# Tuning a minibinder against an archaeal DUF371 protein

The starting design is a 78-residue helical minibinder that lays its second and third helices against a DUF371 domain-containing protein from a Halobacteriales archaeon.

Target: MKYSNELGYLSYGFNSFERKIPLTYSLYAKLLLSFIVQYIENLVAYGDPNVTANHSSTLEITTDSYLTPSGDCIVGISSNRSPSIFSNDFIAACQTKNAKITAKLSVGSHEQYIFGRGHPDLTFKSTNSAVIRTSSYVDDRTIMINSDTAAKNLNRNIISLLQNGNKISVRLTVL

Starting binder: QELSEEEIGNLNEEQFEVYVRRLMRAFRRRMRRRREEDENFTDEDEARARAEMIRRLLRIFAIHARGQLELARRRRRQ

Computed backbone of the complex, before any changes:
């Protein structure tokens, strides 16, 4: 199934057999669509006493129900979702060059935003892990590259709450 | 560096696209800054700011369209 955010909204809003739409109006529709269309995915996971969040280049949420201290990128376990079940529209939006991806992490009353990029090579095939990377490395677990934040950079108050087993909610938005 | 209505109306399509996309990038940076700096900035606050930005964009489109029409009319005069 093929999607085009710009074309989908433009096609719906404009009839192709009407008197030719002036080029400037087509430009306005393109610009407006590029601003208003966004895709969102949510997932929920839980902390663990072994959350250390000391990894300097990655941050991970996993469906695994266990965590050892050596898993220093993992900040949430027992995730209810994995990248493989994200919607096709969200995945396709992340696969565009220059896509901008935002992750909003919520634990208790604390929130932290993470900003990074998509990439055409993102696969979203992992059934197990979602990984945010500060590098440009892509594998089946990667959901964001060129992130401004890795596990080490997370607010330590959030990490303390996660060490007590609190819920973490993650909202991913792509534009 | 906000352009006047006359300046906006005189932009060609390529210049106008650059201008509008710059405004959109600035909006995204402002939202990121608000989320990072203001604990009380909610999802509803951001949704409201996006709606305001959409209204601003529609006004800027109207200004540009009117300016382009005026340029076309001036070309028809002797």
């Amino acid at each position: 199934m093929k999607y085009s955010n710009e074309l989908g909204y433009l096609s719906y809003g404009f009839n192709s057999f009407e008197r030719k739409i002036p080029l400037t109006y087509s430009l306005y529709a393109k610009l407006l669509l590029s601003f208003i269309v966004q895709y969102i995915e949510n997932l929920v996971a839980y902390g663990d006493p072994n959350v250390t969040a000391n990894h300097s280049s990655t941050l991970e949420i996993t469906t695994d129900s266990y965590l050892t201290p050596s898993g220093d990128c993992i900040v949430g376990i027992s995730s209810n979702r994995s990248p493989s079940i994200f919607s096709n529209d969200f995945i396709a939006a992340c696969q565009t060059k220059n896509a901008k991806i935002t992750a909003k992490l919520s634990v208790g009353s604390h929130e932290q935003y993470i900003f990074g990029r998509g990439h055409p090579d993102l696969t979203f095939k992992s059934t197990n892990s979602a990984v945010i990377r500060t590098s440009s490395y892509v594998d089946d677990r990667t959901i964001m590259i060129n992130s401004d934040t890795a596990a080490k950079n997370l607010n330590r108050n959030i990490i303390s709450l996660l060490q007590n087993g609190n819920k973490i909610s993650v909202r991913l938005t792509v534009l | 560096q906000e352009l006047s209505e006359e300046e906006i109306g005189n932009l060609n399509e390529e210049q106008f696209e650059v201008y509008v996309r710059r405004l959109m990038r600035a909006f995204r940076r402002r939202m990121r800054r608000r989320r990072e700096e203001d604990e009380n900035f909610t999802d509803e606050d951001e949704a409201r700011a996006r709606a305001e930005m959409i209204r601003r964009l529609l006004r800027i489109f109207a200004i540009h369209a009117r300016g382009q029409l005026e340029l076309a009319r001036r070309r028809r005069r002797q």

Binder residues F16, V20, M24, F27, M53, I54, L57 and F61 cover a hydrophobic helical patch formed by target Y28, L31, L32, F35 and I36. The far end of binder helix 2 reaches the target strands carrying Y113 and F115. All structures here, and all gains, losses and unchanged outcomes, are computational estimates rather than measurements. Below, residues belong to the binder unless labelled as the target's.

## R35I/E36R

On helix 2, R35 rests against target Y113, while E36 touches target F115 and sits near the like-charged target D148. The predicted effect is positive, and the variant becomes the current lead. Both new residues keep the ring contacts, and R36 takes over from R32 in forming a salt bridge with target D148. Relieving repulsion may contribute, but the two mutations are not separated here.

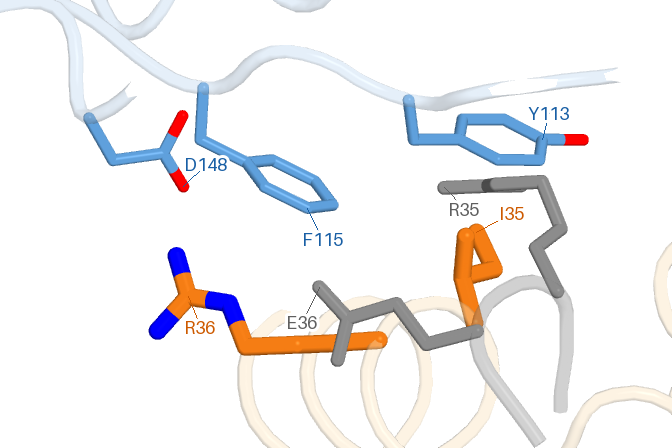
R35I/E36R beside target Y113, F115 and D148, with old side chains gray, new ones orange and target residues blue. The close-ups each come from a single predicted structure, whose polar contacts are dashed; the text counts only contacts that most of the models share.

## E13A/E17A

Earlier in helix 2, E13 touches target T24 and L27, and E17 lies against target L27 and L31 while pairing with target K30. Predicted binding is about the same, so the lead stays. The alanines only graze the surface, suggesting that the glutamates' contacts, salt bridge included, add little.

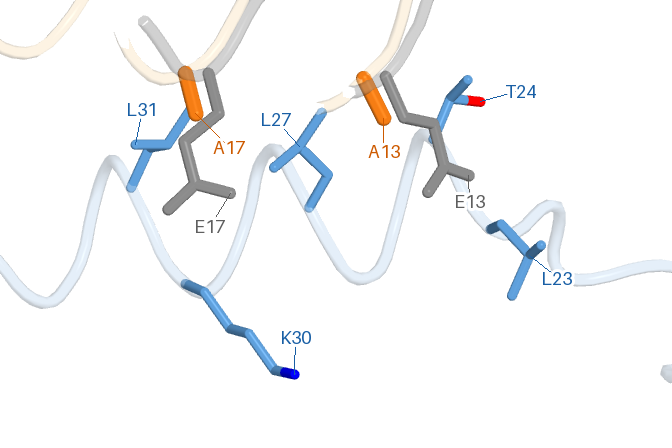
E13A/E17A near target T24, L27, K30 and L31.

## R32F

R32, on helix 2, presses against target K100, another positive side chain. The variant is predicted to bind more tightly and is carried forward. F32 nestles among target K100, T102, F115 and L175. Broader packing without repulsion probably outweighs the loss of the bridge between R36 and target D148.

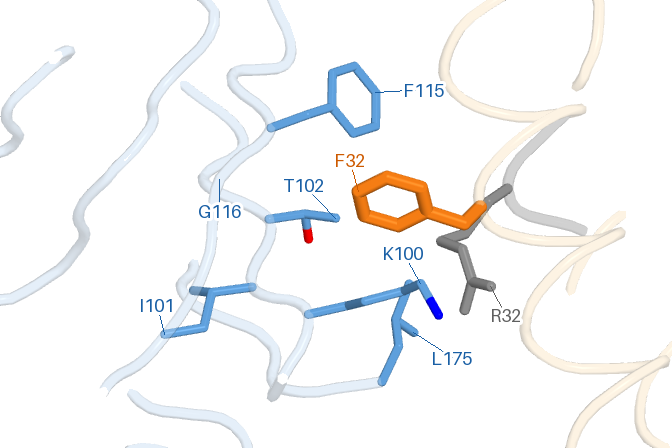
R32F among target K100, T102, F115 and L175.

## R50Y/L57E

On helix 3, R50 hydrogen-bonds to the backbone of target F35 and touches target Q38, while L57 contacts target F35. The pair is expected to hurt badly and is dropped. The model finds no reliable placement for the binder. A lost hydrogen bond or a carboxylate in the hydrophobic patch could be responsible.

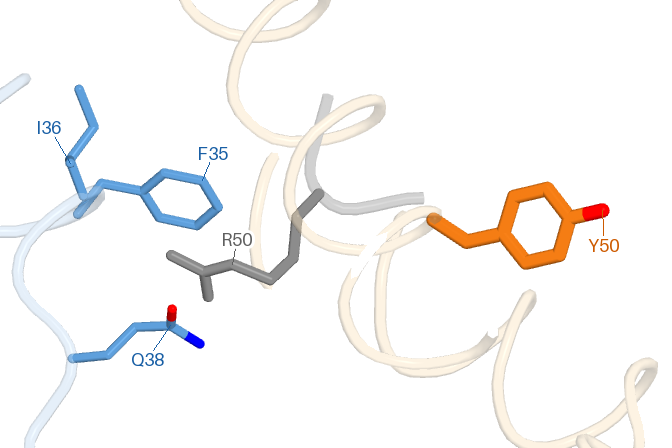
R50Y, laid onto the earlier design's pose, with target F35, I36 and Q38.

## R36M

R36 now simply leans on target F115. Methionine makes a poorer predicted binder, so arginine stays. M36 touches the same ring, and although F61 loses contact with target L32, the contacts offer no clear explanation.

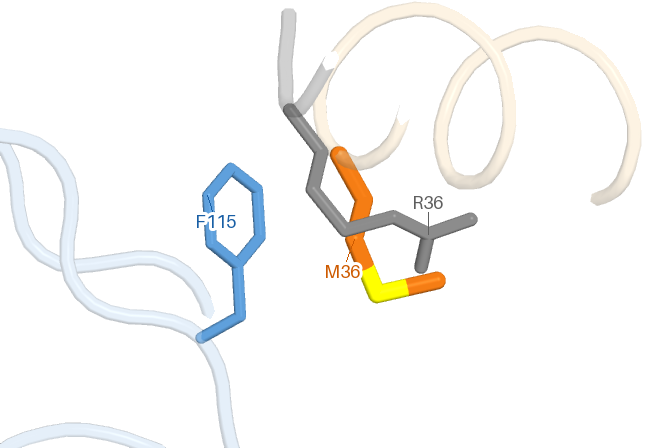
R36M next to target F115.

## F61K

F61, on helix 3, fits against target Y28, L31 and L32. With lysine, the design is far less likely to bind, by the model, and is set aside. No dependable complex emerges, probably because this nonpolar site suits an aromatic ring much better than a charge.

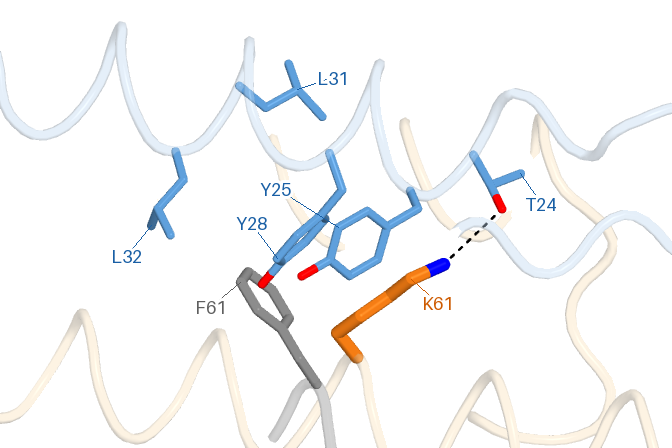
F61K near target Y28, L31 and L32.

## F16Y/M24L

Along helix 2, F16 contacts target Y28 and L31, and M24 meets target F35. The predicted effect is strongly negative, and neither mutation is kept. The binder's position becomes uncertain. A buried hydroxyl or an ill-fitting branched leucine might be the cause.

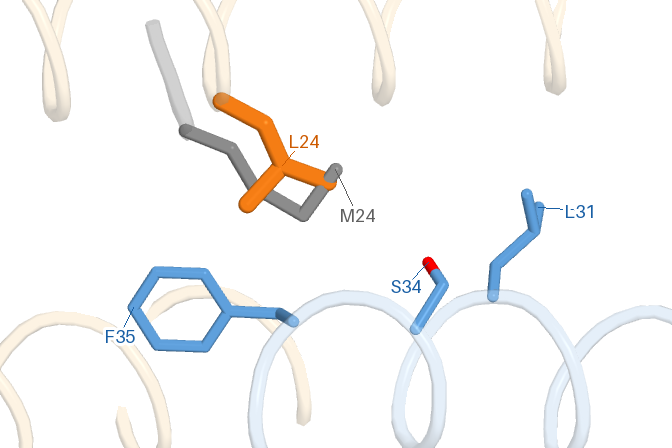
M24L beside target L31, S34 and F35.

## I35R/R36E

This variant restores two starting residues, replacing I35, which touches target Y113 and F115, and R36, which touches target F115. It is predicted to bind more weakly, so the lead stands. Both keep their ring contacts, and R35 adds a hydrogen bond to target Y113 but approaches target R171. That repulsion may contribute, as may lost packing on target T102 and I36.

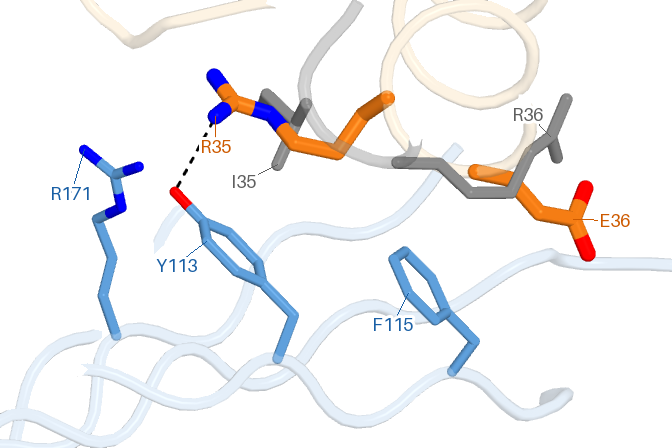
I35R/R36E with target Y113, F115 and R171.

## R28M/D43Y

R28, on helix 2, hydrogen-bonds to the backbone of target S34 and touches target L175. D43, on helix 3, forms salt bridges with target K104 and R171 and a hydrogen bond with target Y113. The result is a much poorer predicted binder and is discarded. M28 merely touches target L175, and Y43 target K104. The binder shifts, and R50 loses hold of target F35 and Q38, suggesting that one or both polar residues help position it.

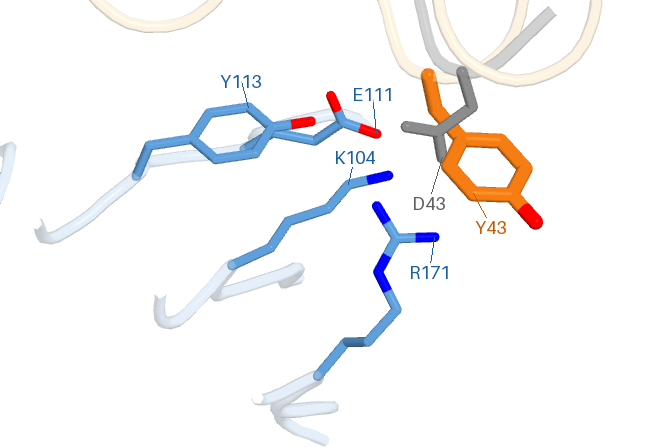
D43Y near target K104, Y113 and R171.

## R36P

Proline replaces the arginine lying against target F115. This is expected to hurt and is not adopted. P36 makes no lasting contact with the target and, lacking a backbone NH, may also disturb helix 2.

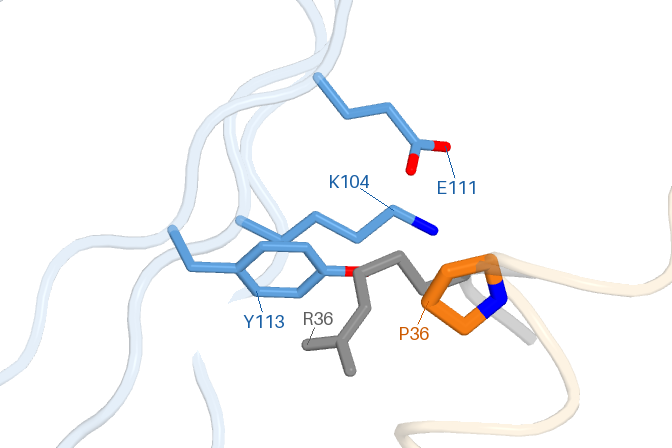
R36P, with the old binder laid onto the new pose, near target K104, E111 and Y113.

## E17D/R21Y

E17 pairs with target K30 and touches target L27 and L31. A turn further along helix 2, R21 contacts target L31 near the same lysine. The variant is predicted to bind far more weakly and is rejected. It has no trustworthy bound arrangement. Since alanine is tolerated at 17, a lost salt bridge seems an insufficient reason; aspartate's low helix propensity or tyrosine's bulk may matter more.

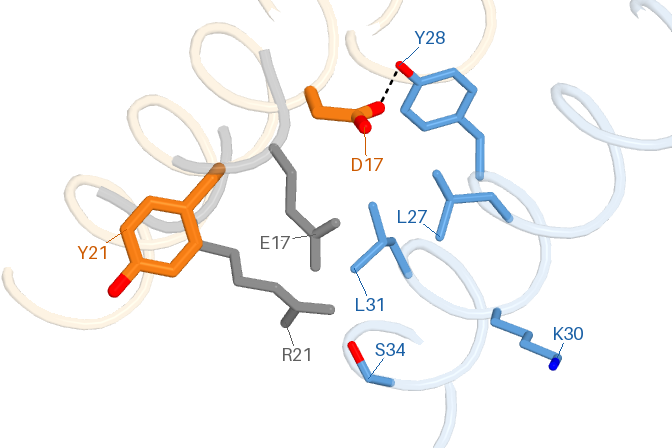
E17D/R21Y beside target L27, K30, L31 and S34.

## M24L/F61N

M24 rests on target F35, and F61 on target Y28, L31 and L32. Binding becomes much less likely, by the model, and the lead is unchanged. The binder cannot be placed with confidence. Losing the ring at 61 is a plausible cause, as with F61K, though M24L may contribute.

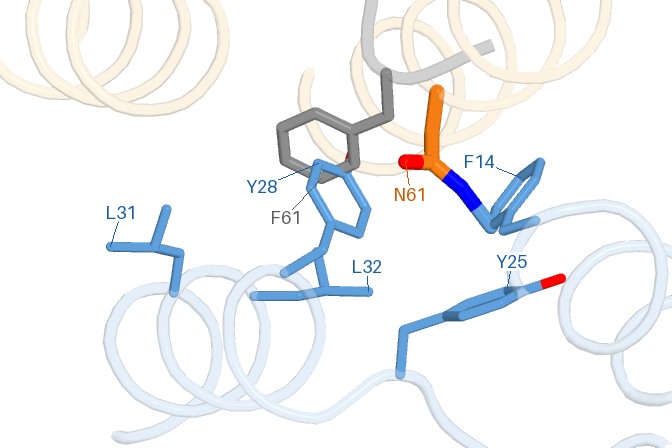
F61N near target Y28, L31 and L32.

## M24D/L57M

M24 and L57 contact target F35 from different helices. Together the mutations are expected to help, and both enter the current lead. D24 still touches target F35, M57 reaches target L32 as well as F35, and R28 gains a hydrogen bond to the backbone of target F35. Flexible methionine may fit better, or aspartate may steady the nearby R28; neither is tested alone.

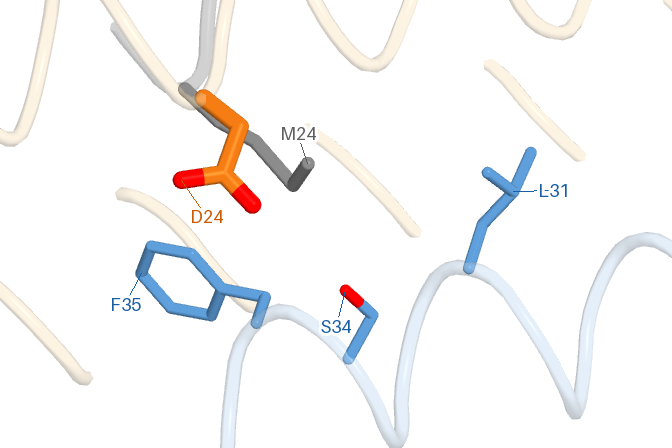
M24D with target L31, S34 and F35.

## F32R/R50K

F32 sits among target K100, T102, F115 and L175, while R50 hydrogen-bonds to the backbone of target F35 and I36 and touches target Q38. The predicted effect is sharply negative, so neither is retained. R32 contacts target K100 and F115 and bonds to the backbone of target G116, but K50 scarcely reaches the surface. D43 also loses its bridge to target R171. Either substitution could loosen the interface.

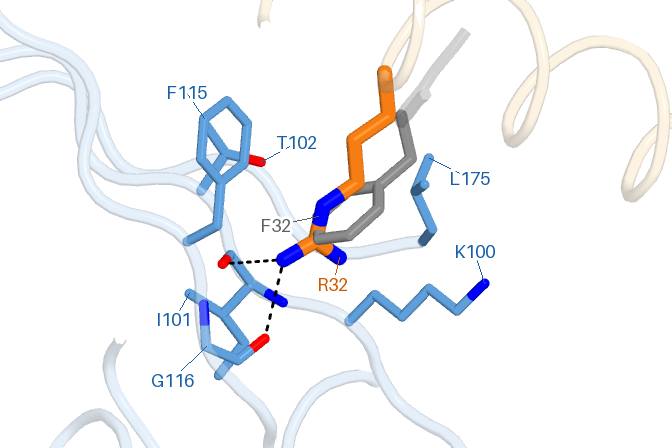
F32R among target K100, T102, F115, G116 and L175.

## R36E

This mutation reverses the charge of R36, which lies on target F115. Weaker binding is predicted, and arginine remains. E36 keeps the ring contact, so packing does not explain the drop. A longer-range preference for positive charge near target D148 would fit the glutamate, methionine and proline results alike.

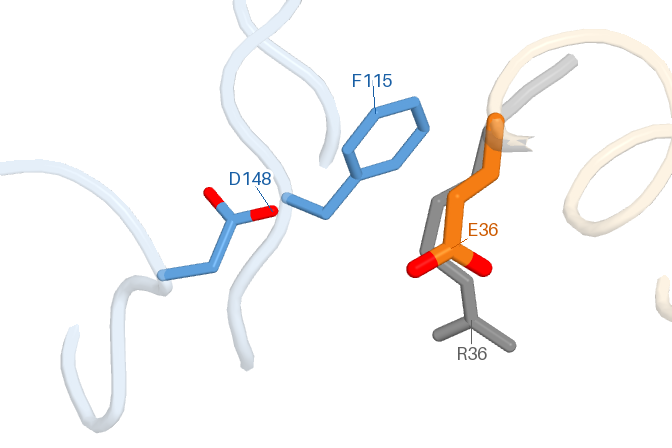
R36E beside target F115 and D148.

## I35M

I35 spans target Y113 and F115. Methionine gives a better predicted binder, which becomes the current lead. M35 touches the same rings, and R50 slips away from target Q38, so the contacts show no obvious gain. An unbranched, sulfur-containing chain may better suit both the rings and its own helix.

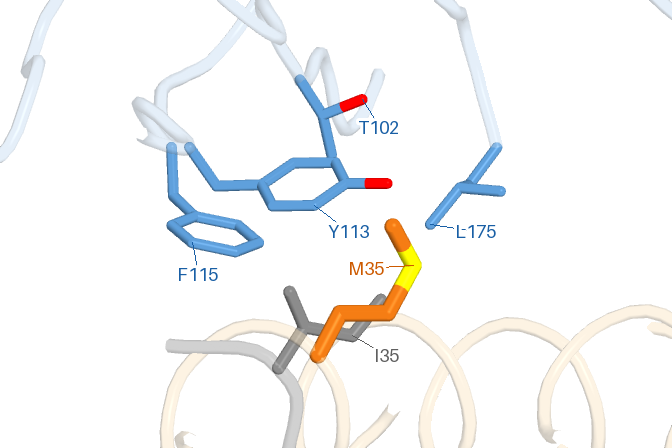
I35M with target T102, Y113, F115 and L175.

## F32R

This time only F32 changes, in its site among target K100, T102, F115 and L175. The variant is far less likely to bind, by the model, and is dropped. R32 retains target F115 and L175 but brings its charge near target K100. R50 gains contacts while D24, R28 and D43 lose some. Repulsion and poorer packing are the likely reasons.

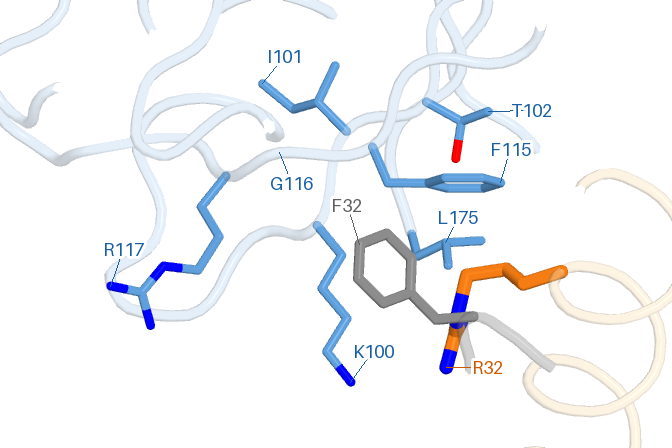
F32R near target K100, T102, F115 and L175.

## A26G

A26, on helix 2, has no persistent contact with the target. The predicted effect is roughly neutral, and alanine stays. G26 has none either, which probably explains the indifference.

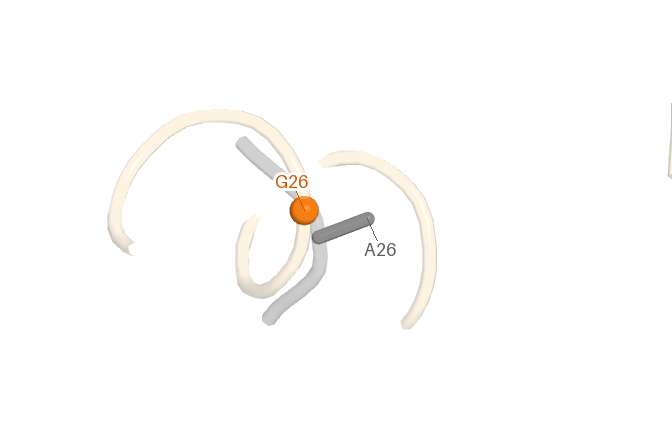
A26G, with no target residue close enough to draw.

## The resulting design

The best design carries M24D/R32F/R35M/E36R/L57M. It is a far better predicted binder than the start, with a confidently modelled interface.

Final binder: QELSEEEIGNLNEEQFEVYVRRLDRAFRRRMFRRMREDENFTDEDEARARAEMIRRMLRIFAIHARGQLELARRRRRQ

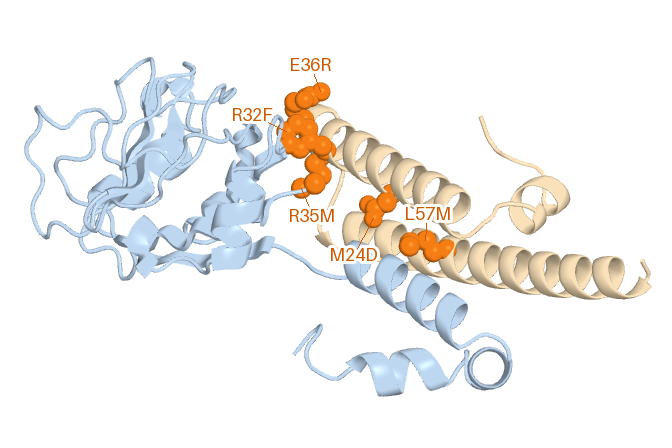
The final complex, with the target pale blue, the binder pale orange and side chains that differ from the start as orange spheres.

## What this target wants

Against the target's strands, the predictions favor phenylalanine at 32, methionine at 35 and arginine at 36, each supported by a single-mutation comparison. Over its helical patch, they favor keeping the aromatic F61.

Evidence from paired mutations is less specific. It supports D24 with M57 around target F35, and retaining F16, the backbone-binding R28 and R50, and an acidic D43 facing target K104 and R171. Positions 13 and 17 tolerate alanine, and 26 tolerates glycine.

The predictions disfavor arginine at 32, lysine at 61, and glutamate, methionine or proline at 36. They also suggest caution with polar substitutions at 16, 57 and 61, and with M24L or E17D/R21Y, although D24 shows that a charge can be accommodated beside the hydrophobic patch.